Changing a nanobody against YrbA

The target is the YrbA protein from Paulinella: MMSFQQIYQAICTLIPDAIIEIEDLTGTGDHISVQVISSTFTGLSRVKQHKLIYESLKKELTGGTIHAVVLNTKAL

The starting nanobody, numbered sequentially along its chain: QVQLQESGGGLVQAGGSLRLSCTVSGRTSSSYSMGWFRQAAGKGREFVAAMRWSNGRAYHTDSVKGRFTISKDSAKNTMYLQMNSLKPEDTAVYYCAHLSPDVISIRSSYYDNWGQGTQVTVSS

Here is the predicted structure of the unmutated complex.
């Protein structure tokens, strides 16, 4: 079952200035939408921005906590 | 401890309008969302709308989009639901709800505090 606090902590570990907005619009908690805004993304391609987030959530994605994630990233 | 109190329900004819209020009191974290759910007789609680308290970003369920608007007045610690073009199927008890951490979720079981509800009845 989803722990939103765990998601926040995982992203902030790799991206300390992240502004994170999570939505659970299916009501299942394992198909989530995550928007991350960070100055770390400045100058990075969208692919590289998303790669950082996937890396931060590697444990949750491989462990089955998150079944699907929709990412949106923005630079500051 | 967060405490929530709804008001503004009543009887209205189809096509009419009502504005619900939810007063928030007690200590909350700095990061939370607030939502409106409704429960028609004999049914479970259904998501209506929610918003992030910090920035007012909102999500409305499809059946109310364009008719209902969630909003807030931070100075009064009050959330609103403006309900326009009301239909008989909008008849329900409306509840406000609080969720920490700041997540928009349609799942009522994630919400940690609830008001006692206010009845909205839409007659034809």
């Amino acid at each position: 079952m989803m722990s939103f606090q765990q998601i926040y902590q995982a992203i902030c570990t790799l991206i300390p200035d992240a502004i994170i907005e999570i939505e659970d619009l299916t009501g299942t908690g394992d198909h989530i939408s995550v928007q991350v805004i960070s100055s770390t993304f400045t100058g990075l391609s969208r692919v590289k921005q998303h790669k950082l987030i996937y890396e931060s959530l590697k444990k949750e994605l491989t462990g089955g906590t998150i079944h699907a994630v929709v990412l949106n990233t923005k630079a500051l | 401890q967060v405490q929530l109190q709804e008001s503004g329900g009543g009887l209205v004819q189809a096509g009419g309008s009502l504005r619900l209020s939810c007063t928030v009191s007690g200590r909350t974290s700095s990061s939370y969302s607030m939502g409106w759910f409704r429960q028609a007789a004999g049914k479970g609680r259904e998501f209506v709308a929610a918003m992030r308290w910090s920035n007012g970003r909102a999500y409305h369920t499809d059946s109310v989009k364009g008719r209902f608007t969630i909003s807030k007045d931070s100075a009064k610690n009050t959330m609103y639901l403006q309900m326009n073009s009301l239909k008989p199927e909008d008849t329900a008890v409306y509840y406000c709800a609080h969720l920490s951490p700041d997540v928009i979720s349609i799942r009522s079981s994630y919400y940690d505090n609830w008001g006692q509800g206010t009845q909205v009845t839409v007659s034809s």

Every structure and binding outcome here was computed, and none was measured.

1. The first mutant was I104K/I106H, in the nanobody's CDR3. I104 had made backbone hydrogen bonds with the target's I22 and D24 and rested against E23, while I106 had paired with the D24 backbone and touched L25, T26 and G27. The mutant came out far behind the starting design, which remained the reference. The model found no convincing pose. Isoleucine favors an extended backbone, so this strand-like pairing may have suffered, though neither change can be blamed alone.

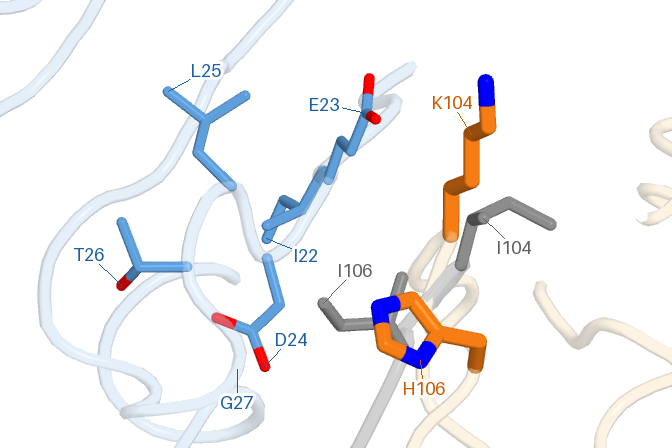
I104K/I106H beside target residues I22 to G27, with old side chains in gray, new ones in orange and the target in blue. These views use one predicted model apiece and draw its polar contacts as dashes; the text counts only contacts that most of the models share.

2. I104E put an acid in place of the isoleucine lying against the target's E23. It was predicted to diminish binding greatly, and no reliable complex emerged. A branched, nonpolar side chain probably suits this stretch of paired backbone, and glutamate may also have been repelled by E23.

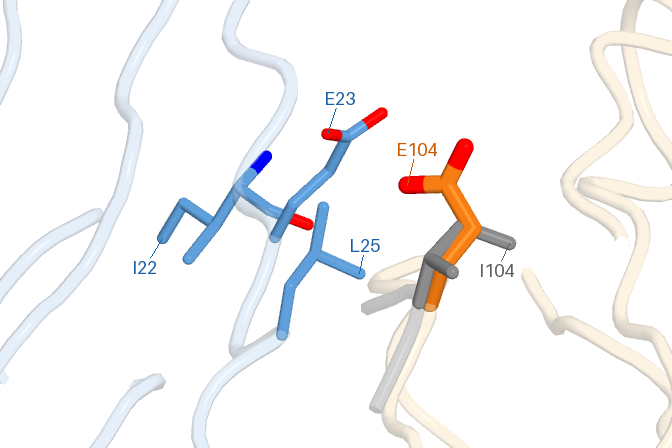
I104E overlaid on the reference pose, with target I22, E23 and L25.

3. R52K shortened a basic residue in CDR2. The arginine had lain against the target's E21, formed a salt bridge with it and hydrogen bonded to the I22 backbone. By the score, the mutant was inferior, and its placement was uncertain. Lysine keeps the charge, but its single amino group probably could not serve both partners as arginine's broad tip had.

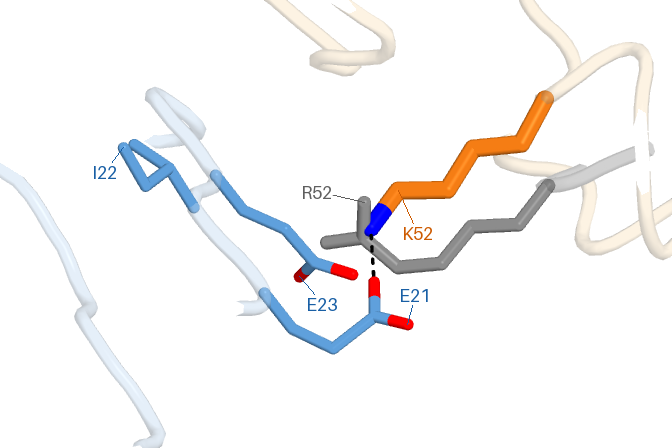
R52K with target E21, I22 and E23.

4. Y59F/S105N removed a hydroxyl from the CDR2 ring touching the target's L25, and enlarged the CDR3 serine that nestled against D24 and hydrogen bonded to it. The model rated this mutant far less likely to bind and could not dock it convincingly. Asparagine may have fitted poorly beside D24, but the tyrosine's hydroxyl could also have mattered.

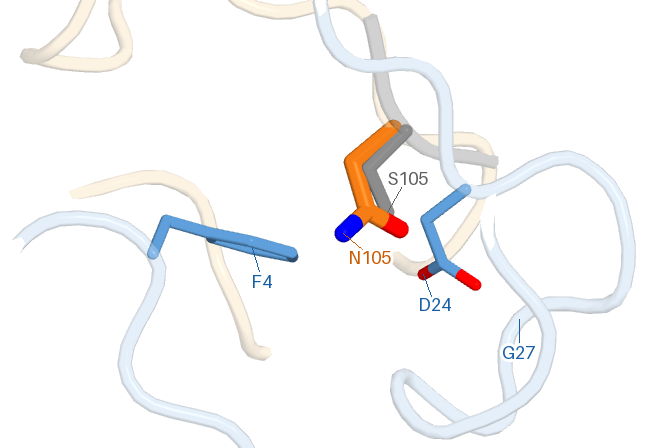
S105N overlaid on the reference pose, with target F4, D24 and G27.

5. R57K changed the other CDR2 arginine that formed a salt bridge with the target's E21. This mutant came out ahead in the prediction and became the reference. K57 kept the bridge, so the contacts do not explain the gain. Unlike R52, this arginine had no backbone bond to maintain, which may be why lysine could stand in for it.

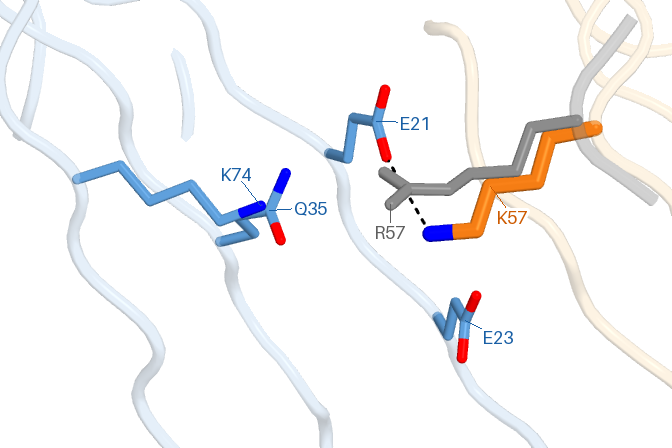
R57K with target E21, E23, Q35 and K74.

6. D102V/I104H altered two CDR3 residues. The backbone of D102 had hydrogen bonded to the target's Y8, and I104 had paired with I22 and D24. The result was far inferior by the score, with no trustworthy pose. Valine could in principle keep a backbone bond, and earlier replacements of I104 had fared badly, so histidine was the likelier culprit, although the effects were not separated.

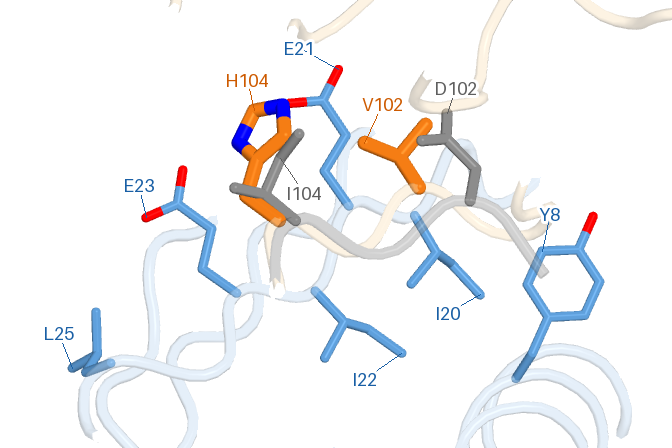
D102V/I104H with target Y8, I20 to E23, and L25.

7. V103Y placed a large ring where the nanobody's valine had sat against the target's F4 and I22. Predicted binding fell sharply, and the model could not settle on a complex. The nonpolar patch between that helix and strand probably had too little room for tyrosine.

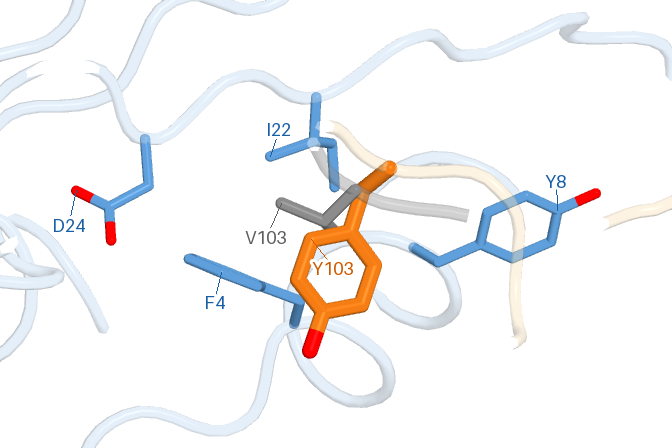
V103Y with target F4, Y8, I22 and D24.

8. R107S trimmed the long CDR3 side chain that touched G27 in a target loop. The change was predicted to boost binding, and it joined R57K in the reference. S107 still touched G27, while the nanobody's I104 lost its contact with E23. No new interaction accounted for the gain, though arginine's length and charge were apparently unnecessary here.

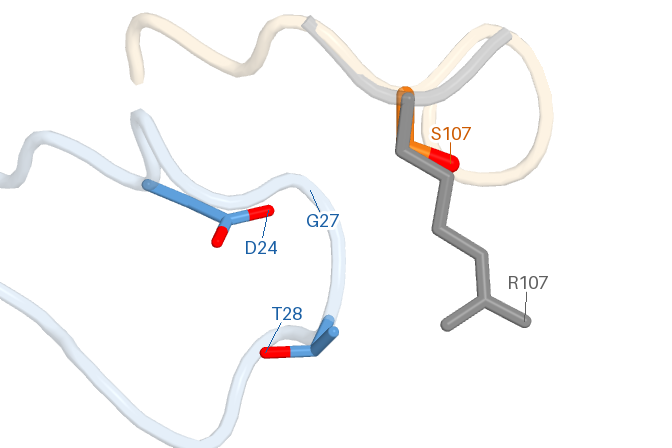
R107S with target D24, G27 and T28.

9. N55R/V103I replaced the CDR2 asparagine that hydrogen bonded to the target's E21 and added a carbon to the valine touching F4 and I22. The pair finished far behind in the prediction. R55 lay against E21 and formed a salt bridge with it, and I103 reached the target's Y8 as well as F4 and I22. However, the nanobody's K57 switched its bridge from E21 to E23, and its P101 lost contact with F4. Either larger side chain may have gained contacts at its neighbors' expense.

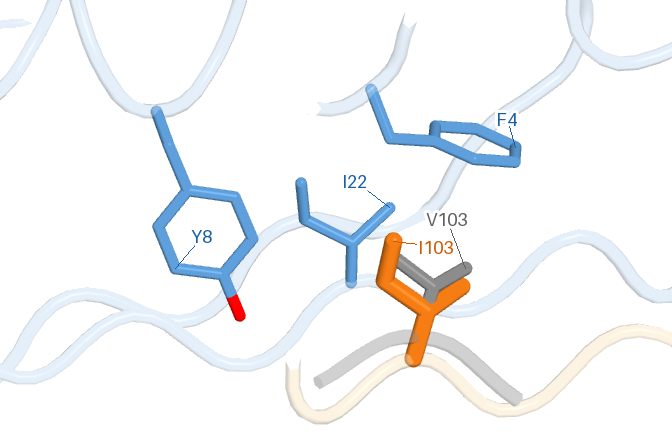
V103I with target F4, Y8 and I22.

10. Y110F removed the hydroxyl from a CDR3 tyrosine that, in the reference, touched the target's F4 and G29 and hydrogen bonded to the T28 backbone. This mutant was much less likely to bind, by the model, and had no dependable pose. Since the ring remained, the hydroxyl's bond was probably an important anchor.

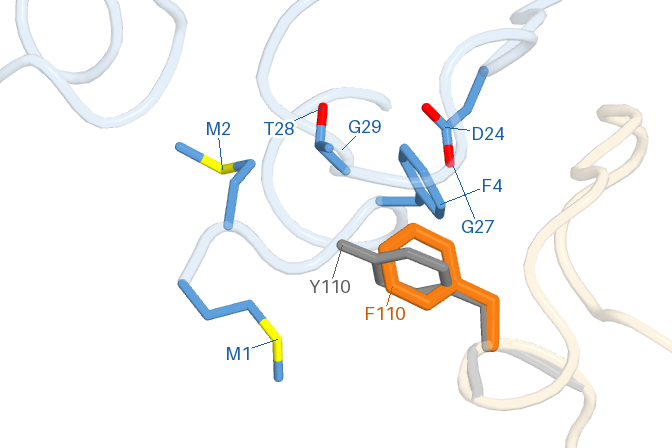
Y110F overlaid on the reference pose, with target M1, M2, F4, D24 and G27 to G29.

11. V103E/Y110I changed two nanobody residues that met the target's F4, the valine also touching I22 and the tyrosine reaching T28 and G29. The score ranked the mutant as far inferior, and its position on the target was unresolved. A charge on a nonpolar patch and the loss of the tyrosine were both plausible causes.

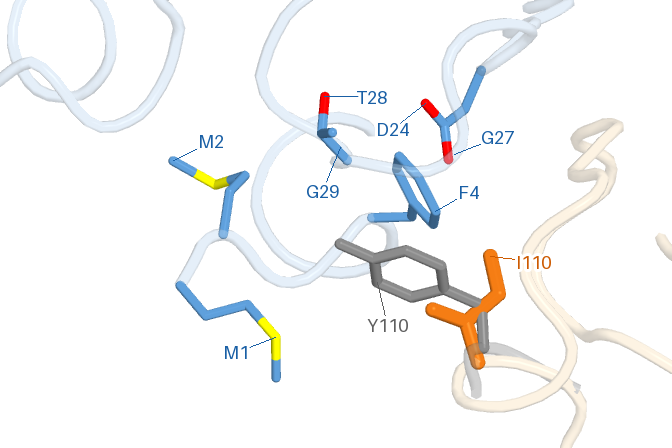
Y110I overlaid on the reference pose, with target M1, M2, F4, D24 and G27 to G29.

12. S109G removed the side chain of a CDR3 serine that had no consistent contact with the target. The prediction came out about level, and the change was not kept. G109 only grazed the target's M1, suggesting that this position contributed little to the interface.

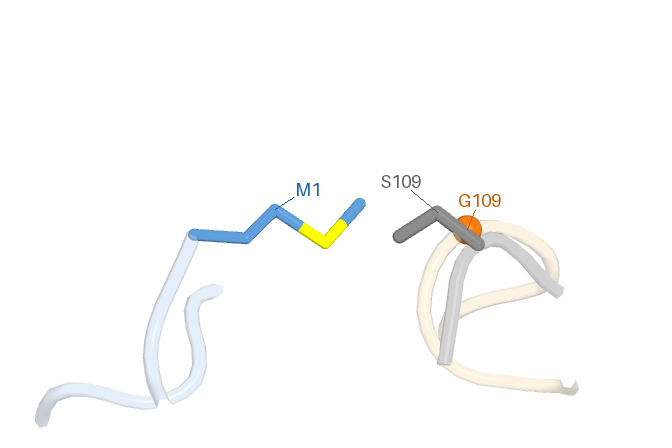
S109G with target M1.

13. S107G made the same substitution at the nanobody serine touching the target's G27. It was predicted to diminish binding severely, leaving no credible pose. Both arginine and serine had supported a complex here, so glycine may have made the loop too flexible or removed the little side chain needed to meet G27.

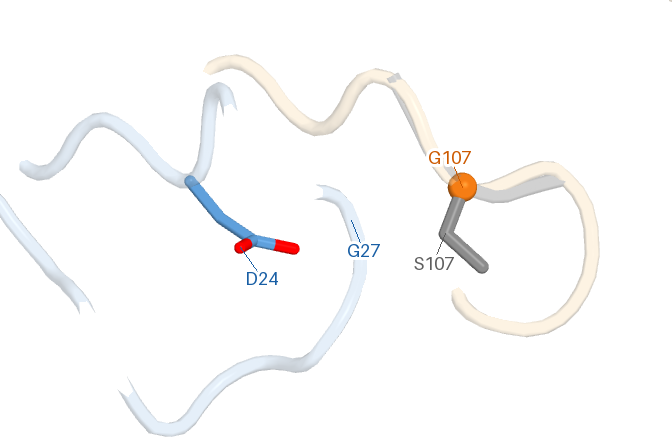
S107G overlaid on the reference pose, with target D24 and G27.

14. V103S put a small polar residue where the nanobody's valine met the target's F4 and I22. The mutant fell far behind in the prediction and could not be placed with confidence. Serine probably covered too little of the nonpolar patch. Taken with the tyrosine result, this suggested a site selective for both size and chemistry.

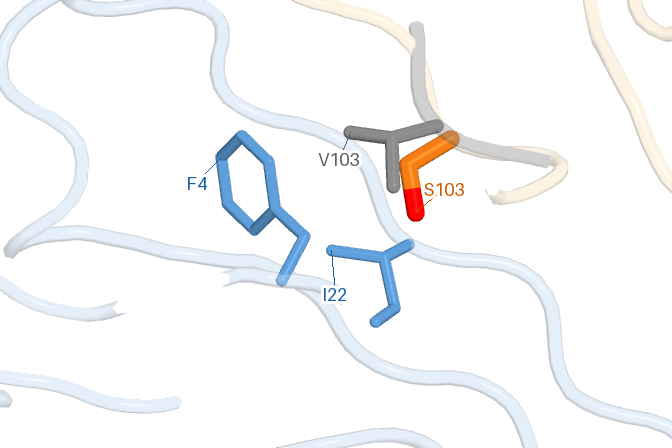
V103S overlaid on the reference pose, with target F4 and I22.

15. S105A deleted the hydroxyl of the CDR3 serine that hydrogen bonded to the target's D24. By the model, binding became far less likely, and no firm pose appeared. Alanine is close to serine in size, which pointed to the lost bond as the cause. The earlier mutant carrying asparagine suggested that a larger donor might not substitute.

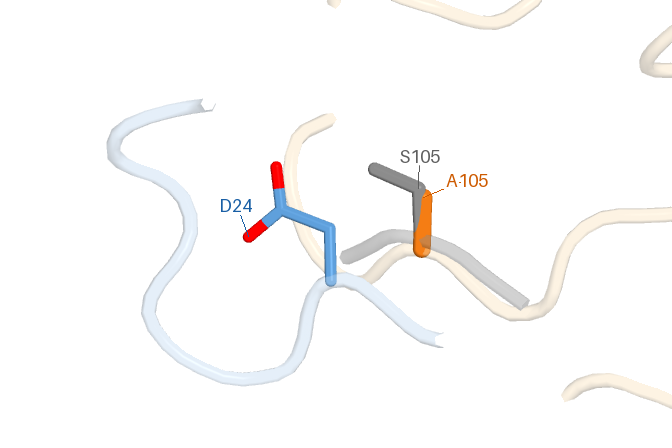
S105A with target D24.

16. L99I/S108E changed two CDR3 residues, neither of which had steadily touched the target. This mutant was superior by the score, and both changes were carried into the reference. I99 and E108 also made no lasting contact with the target. They may have influenced the loop's shape, but the contacts give no direct explanation, and neither change can take the credit alone.

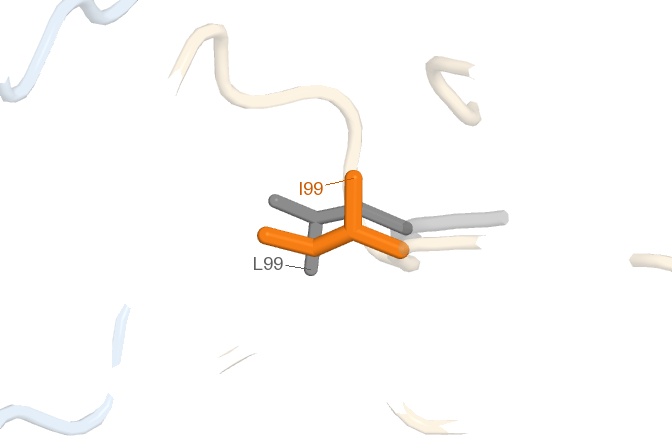
L99I, with no target residue close enough to be drawn.

17. K57N/Y110I replaced the lysine bridging to the target's E21 and the tyrosine that now touched M1, M2, F4 and G29 and hydrogen bonded to the M2 backbone. The model predicted a large drop in binding and offered no convincing complex. Asparagine cannot form a salt bridge, and isoleucine has neither ring nor hydroxyl, so either loss could have been responsible.

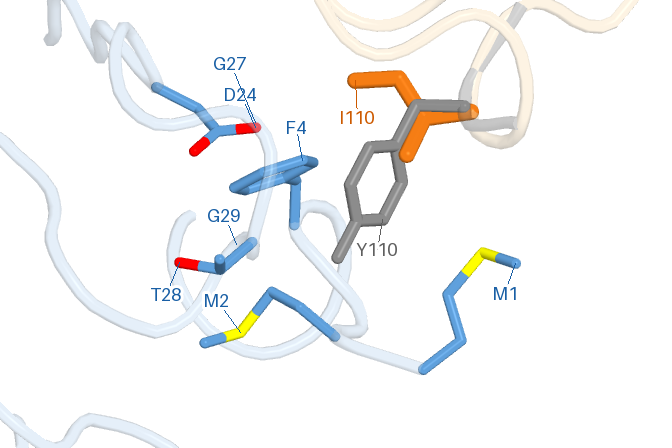
Y110I overlaid on the reference pose, with target M1, M2, F4, D24 and G27 to G29.

18. Y110Q offered a flexible polar side chain in place of that same tyrosine, which spanned the target's M1, M2, F4 and G29. It came out far behind in the prediction. Q110 kept only the contact with F4, losing the rest along with the bond to M2. Together with Y110F, this suggested that the site needed both a broad ring and a hydroxyl at its tip.

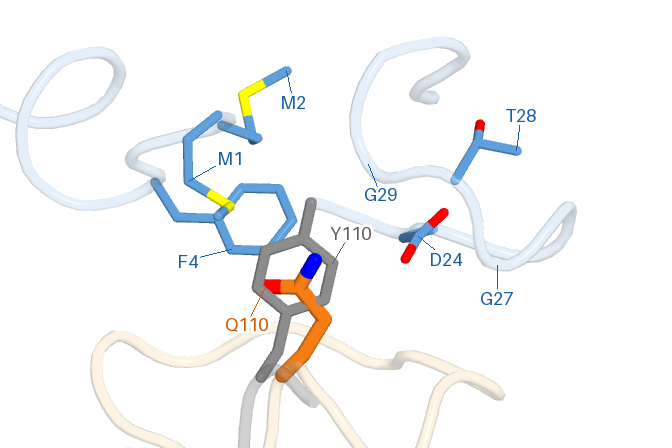
Y110Q with target M1, M2, F4, D24 and G27 to G29.

19. N55I/I106K replaced the asparagine bonded to the target's E21 and the isoleucine that paired with D24 and lay along L25, T26 and G27. The mutant proved far inferior by the score. I55 only brushed E21, and the nanobody's K57 gained a salt bridge to E23. K106 kept the D24 pairing, touched L25 and bonded to its backbone, but no longer met T26 or G27. The new polar contacts apparently did not repay the losses, whichever change mattered more.

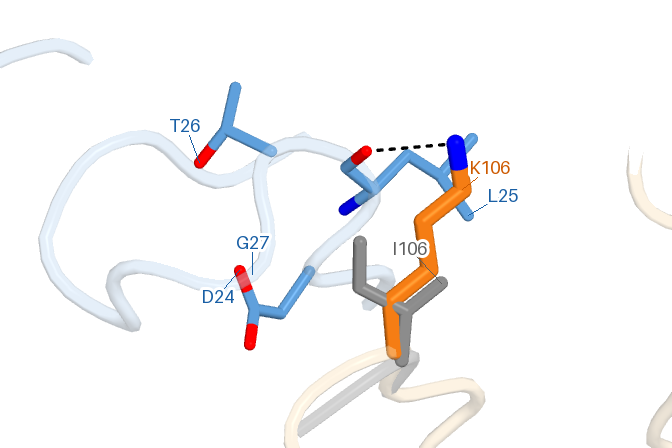
I106K with target D24, L25, T26 and G27.

The best design was mutant 16, which carried R57K/L99I/R107S/S108E. It came out far ahead of the start in the prediction, and its interface was modelled with confidence.

Its sequence: QVQLQESGGGLVQAGGSLRLSCTVSGRTSSSYSMGWFRQAAGKGREFVAAMRWSNGKAYHTDSVKGRFTISKDSAKNTMYLQMNSLKPEDTAVYYCAHISPDVISISESYYDNWGQGTQVTVSS

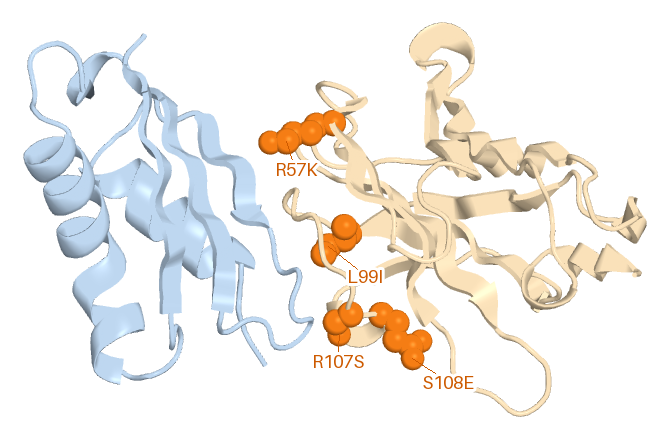
The final complex, with the target in pale blue, the nanobody in pale orange and side chains that differ from the start as orange spheres.

Against this target, the predictions favor a CDR3 that pairs backbone to backbone with the target's I22 and D24. They favor isoleucine at nanobody position 104 and probably at 106, which was only changed in pairs, with a serine at 105 to hydrogen bond to D24. Around the target's F4, they favor a compact, nonpolar valine at 103 and a tyrosine at 110 whose ring and hydroxyl both engage the target. The nanobody's P101 and D102 add contacts with the target's helix, and Y59 rests on L25.

In CDR2, the favored partners for the target's E21 are arginine at 52, asparagine at 55 and a positive charge at 57, preferably lysine. At 107, serine is preferred to arginine, and the I99/E108 pair is favored despite lying off the contact surface. The predictions argue against bulky or polar residues at 103, an acid at 104, glycine at 107 and removing the hydroxyl at 105 or 110. The gains came from changes that left these central contacts in place.